Target, a bacterial acyltransferase: MAFDEVAQRFPPESHAMFVALAYAKLNGVRKEKYLAAKALGYELASYVSSHATVLNDGRIGENVFLLEDNTIQPFVSIGNNVTLWSGNHIGHHSTIHDHCFLASHIVVSGGVVIEEQSFIGVNATLRDHITIGSRCVVGAGALLLGDADADGVYIGTKTERRPVPSTELRKI

Starting design, a 67-residue minibinder: MESFSEIFNKIMFEILKKAGAELEKLAKSGKLKEDSLIIFLYHKKKDKIVILVEIDGELIPLEIKLR

The two are predicted to dock like this:
């Protein structure tokens, strides 16, 4: 069925909704469907794993997908329609705005602002007090030491094979 | 009445267990992408969950009964 048929088949009067897992078009598809579901009158849930450490007094919006082994430090604010995969560290006083997707094992230092609809790849590291502008793509393993302008793309440095065989290393 | 978030937090693991084989079958066939849209719908009175999965631009229902 098309999405605009969902409310006829599953009326908001009797159903609650959770919209997940679409980062297509830089989170644009999930954003569009989340906003459409709100406009149709659905109650939107959040999932916060019981295996996450949540220390921000529950300042977490609706339609959030927050998986296990996340650490959410004091004074963090998480907006609506945010996805955090497993194992992230979200440092104190940081803000994650609406429609962001954070993959796994990301370090968000203290006082970081991530503006709307950004995608942060696996194992990226964000230095304290930087701002990541809206609709940024931060690639796997990227190290950001300064602000990122909106619509920016940041790719981590890939590791090259060394010419020496591992069996010839004298020490690890 | 519990909020849907409270209900959803309690049952997510059971949802994944009951739906997992079908979702895995769709993933192995290449029909379910990692960035596919997935929608969960909870019927409060029937205590029933439907999962809508995006396949080729269409939402396909997978129905989950909690009891």
């Amino acid at each position: 069925m098309a999405f605009d048929e969902v409310a006829q088949r599953f009326p908001p009067e009797s159903h609650a909704m959770f919209v997940a897992l679409a980062y297509a078009k830089l989170n644009g598809v999930r954003k569009e469907k989340y906003l459409a579901a709100k406009a149709l009158g659905y109650e939107l849930a959040s999932y916060v794993s019981s295996h996450a450490t949540v220390l921000n007094d529950g300042r977490i919006g609706e339609n959030v997908f927050l998986l296990e082994d996340n650490t959410i430090q004091p004074f963090v604010s998480i907006g609506n329609n945010v996805t955090l995969w497993s194992g992230n560290h979200i440092g104190h006083h940081s803000t994650i705005h609406d429609h962001c997707f954070l993959a796994s094992h990301i370090v968000v230092s203290g006082g970081v602002v991530i503006e709307e609809q950004s995608f942060i790849g696996v194992n990226a590291t964000l230095r304290d007090h930087i701002t990541i502008g809206s609709r940024c793509v931060v690639g796997a393993g990227a190290l950001l030491l300064g602000d990122a302008d909106a619509d920016g793309v940041y790719i981590g440095t890939k590791t090259e094979r060394r010419p020496v065989p591992s069996t010839e290393l004298r020490k690890i | 009445m519990e909020s849907f978030s409270e209900i959803f937090n309690k049952i997510m693991f059971e949802i994944l267990k009951k739906a997992g084989a079908e979702l895995e079958k769709l993933a192995k066939s290449g029909k379910l992408k990692e960035d596919s849209l997935i929608i969960f719908l909870y019927h409060k009175k029937k205590d029933k969950i439907v999962i809508l999965v995006e396949i080729d631009g269409e939402l396909i229902p997978l129905e989950i009964k909690l009891r």

The site centred on the target strand running from H15 to A20. The binder's first strand paired with it through backbone hydrogen bonds and rested its side chains on a largely hydrophobic patch that included target F3, V6, F10 and M17. The binder's first helix lay along target residues E43 to V48, and its third strand reached the target's N-terminus. All structures and binding outcomes described here were computed, and none was measured.

Changing F to Y at position 40, in the binder's first strand, was predicted to tighten binding. Both residues formed a backbone hydrogen bond with target F18 and packed against it, while neighbouring contacts with target L21 to Y23 shifted. The added hydroxyl had no evident partner, so the contacts did not explain the gain. This variant became the current lead.

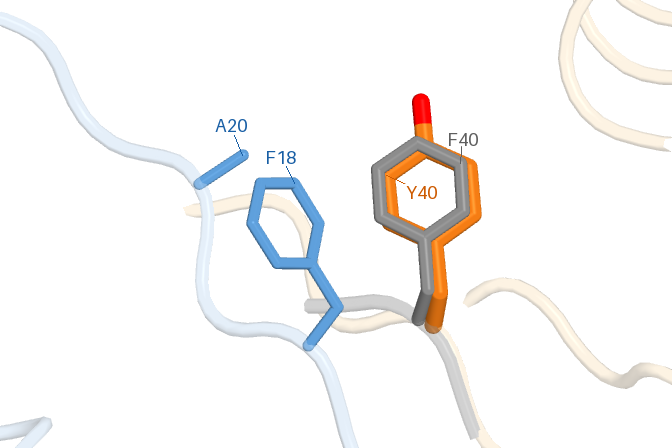
F to Y at position 40 near target F18 and A20, with the old side chain in gray, the new one in orange and target residues in blue. The close-ups each come from a single predicted structure, whose polar contacts are dashed; the text counts only contacts that most of the models share.

When V to G at position 50 was introduced into the current lead, predicted binding was essentially unchanged. The valine, on the second strand, had packed against target F10, whereas glycine made no stable contact. That packing appeared dispensable, and the lead stayed as it was.

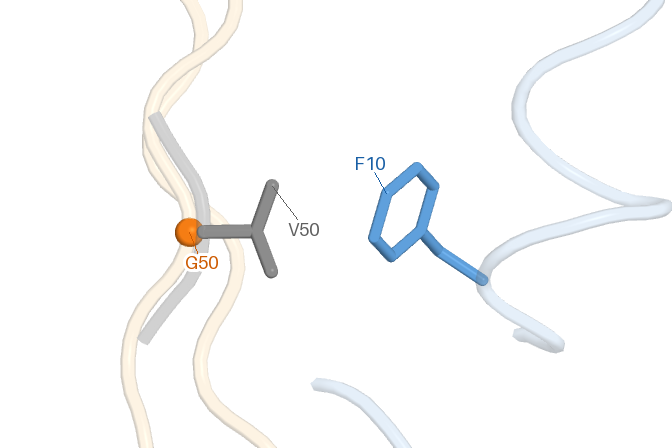
V to G at position 50, beside target F10.

A variant with V to Y at position 50 was classed as neutral for predicted affinity. Tyrosine packed against target F10 as valine had, and binder E34 gained a hydrogen bond to target Y23. The position seemed to accept a large ring without profiting from it, and valine was retained.

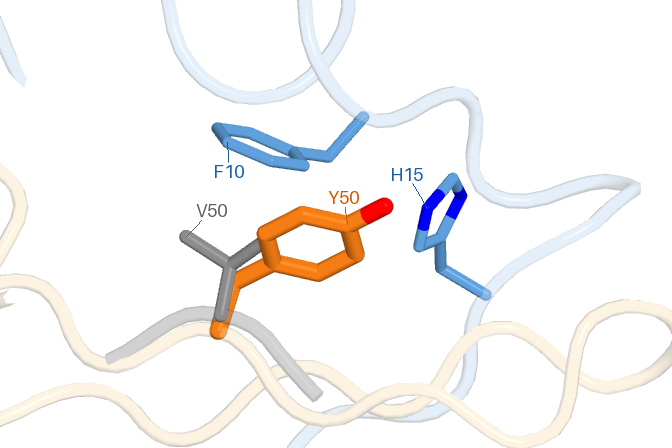
V to Y at position 50, with target F10 and H15.

As far as modelled binding went, F to Y at position 4 was neutral. This residue of the first helix stayed against target A16 but exchanged contact with A45 for E43. One aromatic ring apparently served about as well as the other, and the change was not kept.

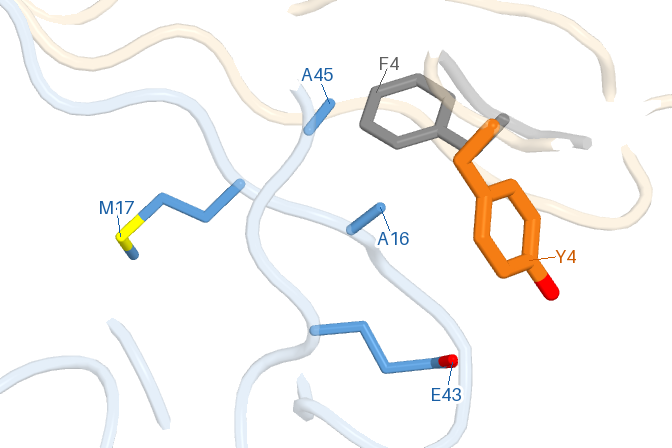
F to Y at position 4, among target A16, M17, E43 and A45.

The form with L to S at position 41 was predicted to hold the target less tightly. From the first strand, leucine had reached into a cluster formed by target V6, F10, H15, M17 and Y42. Serine only grazed F10, H15 and A16, probably leaving a mostly nonpolar pocket underfilled. Leucine was retained.

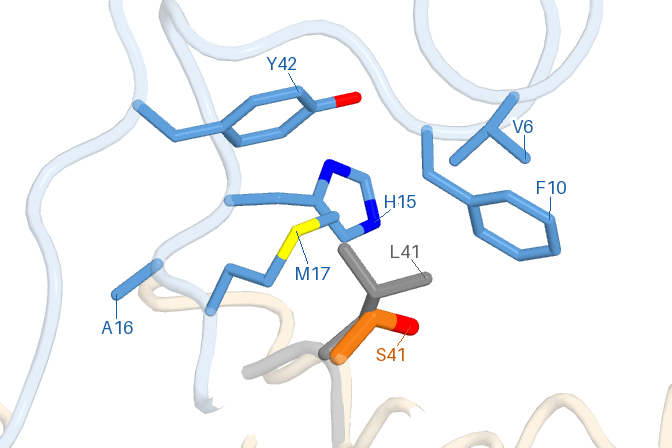
L to S at position 41, surrounded by target V6, F10, H15, A16, M17 and Y42.

Adding F to E at position 13 was expected to make binding tighter. The phenylalanine, in the first helix, had made no lasting contact with the target. Glutamate packed against target Y47 and hydrogen-bonded to Y47 and to both the side chain and backbone of S50. Its carboxylate probably suited the hydroxyl and amide donors of this loop, and the variant became the current lead.

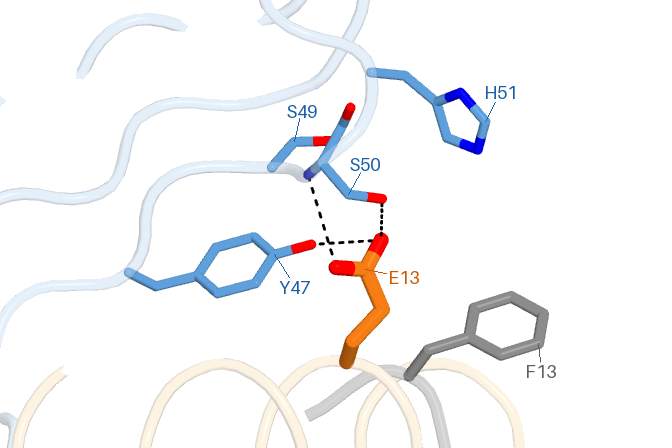
F to E at position 13, facing target Y47, S49, S50 and H51.

When S to R at position 36 was introduced, predicted binding weakened. In this loop just before the first strand, both residues made only glancing contact with target A20 and L21, so the contacts offered no explanation. The change was dropped.

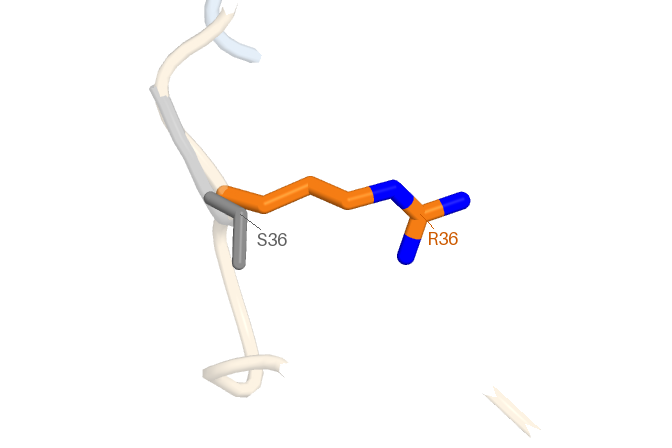
S to R at position 36, with no target residue close enough to be drawn.

A variant combining F to M at position 8 with E to V at position 58 was classed as greatly reducing predicted affinity. In the first helix, F8 had packed against target F18, A45 and S46, of which methionine kept only A45. Binder E13 also lost its hydrogen bond to target Y47. On the third strand, valine packed against target M1, which glutamate had only brushed. Loss of the aromatic ring was a plausible cause, but the changes were not tested separately, and neither was kept.

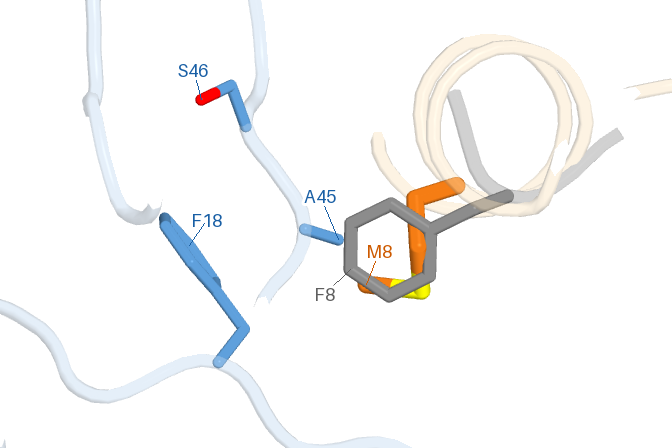
F to M at position 8, with target F18, A45 and S46.

For computed binding, I to L at position 39 was beneficial. This first-strand residue kept its packing against target F3 and M17 and now reached V19. Binder L37 also gained contact with target F3, although binder L41 lost target H15. Leucine branches farther from the backbone than isoleucine, which may have fitted this hydrophobic surface better. The variant became the current lead.

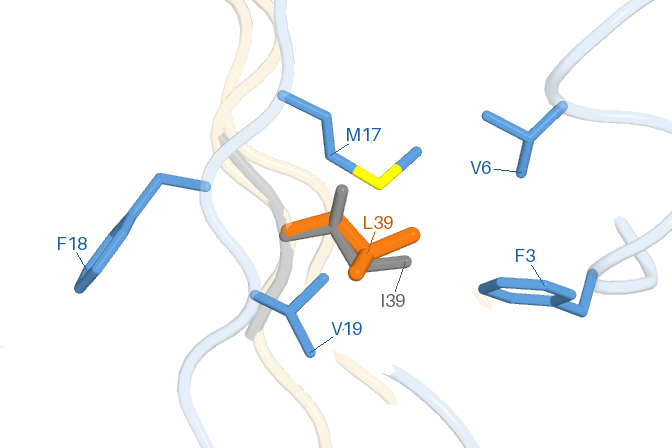
I to L at position 39, near target F3, V6, M17, F18 and V19.

The form with E to K at position 34 was predicted to hold the target about as tightly as the current lead. Glutamate had scarcely reached target A22 and Y23, whereas lysine packed against Y23 and hydrogen-bonded to it. Such contacts from a peripheral loop may have been too exposed to contribute much, and the change was not adopted.

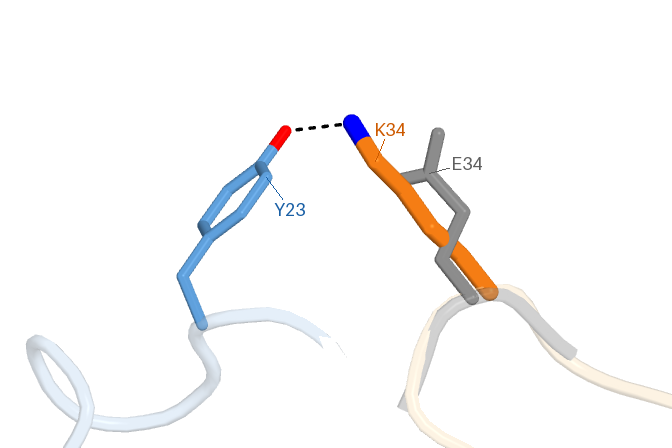
E to K at position 34, beside target Y23.

Changing Y to D at binder position 42 was expected to make binding far weaker. The backbone hydrogen bond to target A16 survived, but packing against A16 disappeared, as did a hydrogen bond from binder E58 to the backbone of target M1. Aspartate is short, charged and poorly suited to strands, so it may have both uncovered a nonpolar surface and unsettled the pairing. Tyrosine was retained.

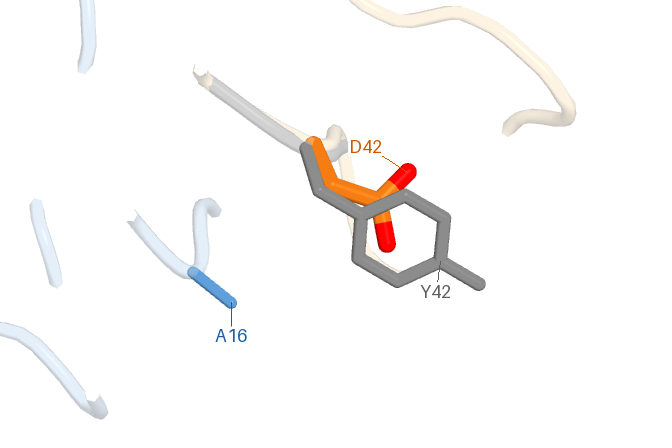
Y to D at binder position 42, opposite target A16.

When L to M at position 41 was introduced, modelled binding was left much the same. Methionine reproduced leucine's packing against target V6, F10, M17 and Y42. Taken with the serine result, this suggested that the pocket needed hydrophobic bulk but allowed some freedom of shape. Leucine stayed in the lead.

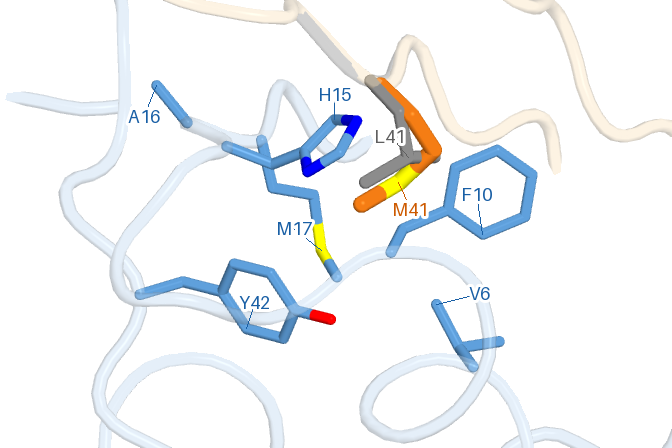
L to M at position 41, amid target V6, F10, H15, A16, M17 and Y42.

A variant with M to L at position 12 fell among those that lowered predicted affinity. Both side chains packed from the first helix against target F18 and Y47, but binder F8 lost contact with target S46. Branched leucine may have seated the helix less well, although the direct contacts did not show why. The change was dropped.

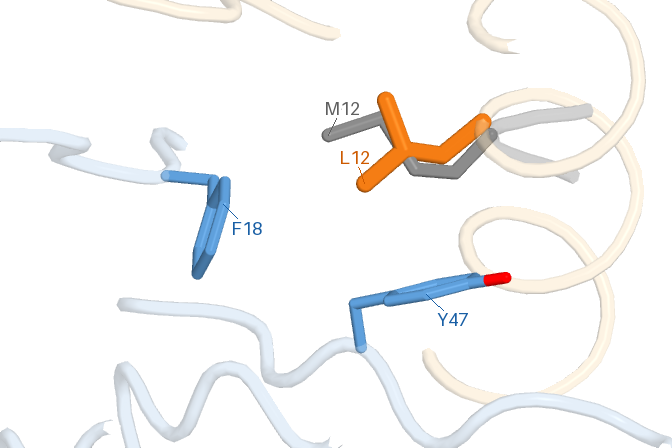
M to L at position 12, against target F18 and Y47.

In terms of predicted binding, N to T at position 9 together with D to S at position 35 was detrimental. Threonine preserved asparagine's packing against target Y47 and its hydrogen bond to the backbone of V48, while loop position 35 stayed marginal to the interface. However, binder M12 lost contact with target F18, and binder E13 lost its hydrogen bond to target Y47. The helix may have shifted, but neither change could be singled out, and both were discarded.

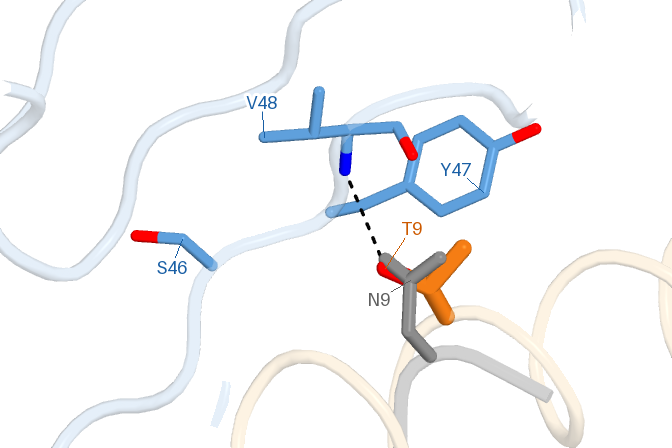
N to T at position 9, alongside target S46, Y47 and V48.

The form with M to F at position 12 was predicted to bind less tightly. Phenylalanine kept target Y47 and reached F65 but gave up F18. Binder S5 gained contacts, while binder F8 again lost target S46 and binder L16 lost target Y47. With both replacements faring worse, flexible, unbranched methionine appeared the best fit among these aromatic residues and was retained.

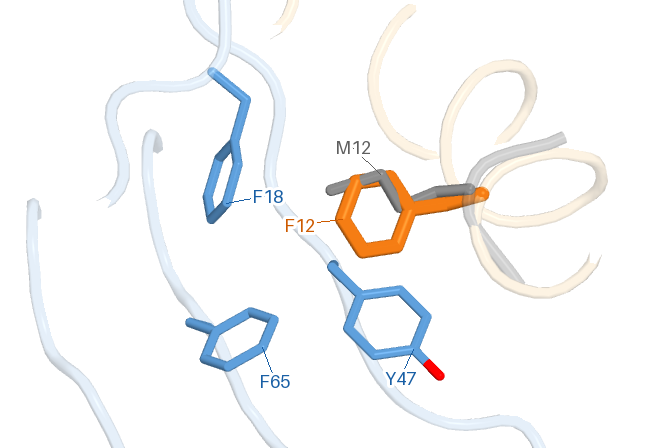
M to F at position 12, with target F18, Y47 and F65.

Adding F to W at position 4 and V to T at position 50 was expected to tighten binding. Tryptophan packed against target A16, E43 and A45, as phenylalanine did in the current lead, and threonine maintained contact with target F10. Binder L16 gained target F65, while binder L37 and K44 lost target F3 and A16, respectively. The larger ring may have covered its site more fully, but neither change was tested alone. Both were carried into the new lead.

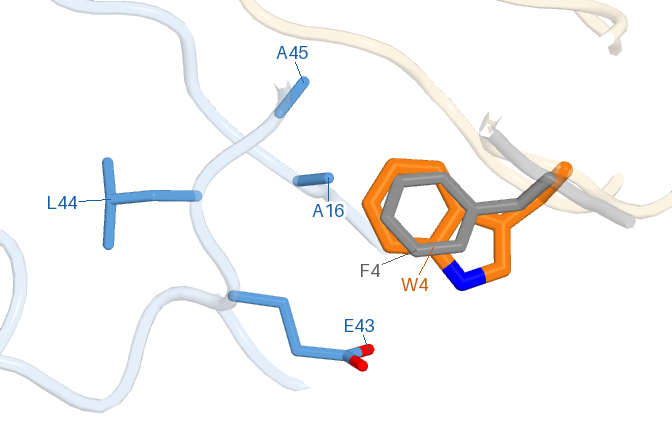
F to W at position 4, near target A16, E43, L44 and A45.

When E to P at position 34 and I to T at position 38 were introduced together, predicted binding weakened. Proline stayed at the fringe near target A22, and threonine kept the backbone hydrogen bond to target A20. Binder W4 and S5 gained contacts, but binder M12, L16 and L52 lost target F18, F65 and V6, respectively. A stiffer loop or a more polar strand could have altered the fit, and neither change was kept.

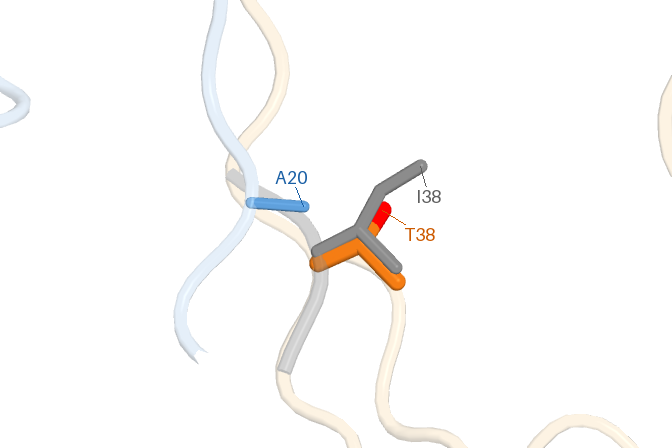
I to T at position 38, opposite target A20.

The best design overall carried F to W at position 4, F to E at 13, I to L at 39, F to Y at 40 and V to T at 50. It was predicted to bind far better than the starting design, and its interface was modelled with confidence.

Final design: MESWSEIFNKIMEEILKKAGAELEKLAKSGKLKEDSLILYLYHKKKDKITILVEIDGELIPLEIKLR

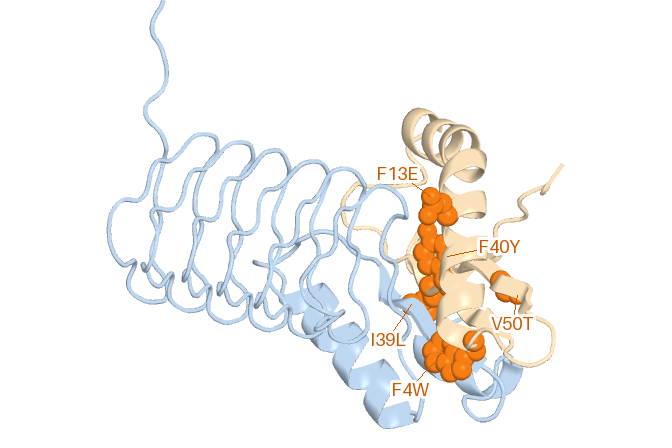
The final complex, with the target in pale blue, the binder in pale orange and side chains that differ from the start as orange spheres.

Against this target, the predictions favored a binder strand at positions 38 to 44 paired with the target backbone from S14 to A20. On that strand they favored leucine at 39 against target F3, M17 and V19, tyrosine at 40 against target F18, leucine or methionine at 41 in the hydrophobic pocket, and tyrosine at 42. On the helix, they favored methionine at 12 against target F18 and Y47, and glutamate at 13 to hydrogen-bond with target Y47 and S50. Aromatic residues at 4 and 8 also appeared suitable, though the support for W4 and F8 came from paired changes. Position 50 tolerated very different sizes, and extra contact with target Y23 brought no clear gain. The predictions argued against serine at 41, aspartate at 42, leucine or phenylalanine at 12 and arginine at 36, and several weaker variants shared a loss of helix contacts with target F18, S46 or Y47.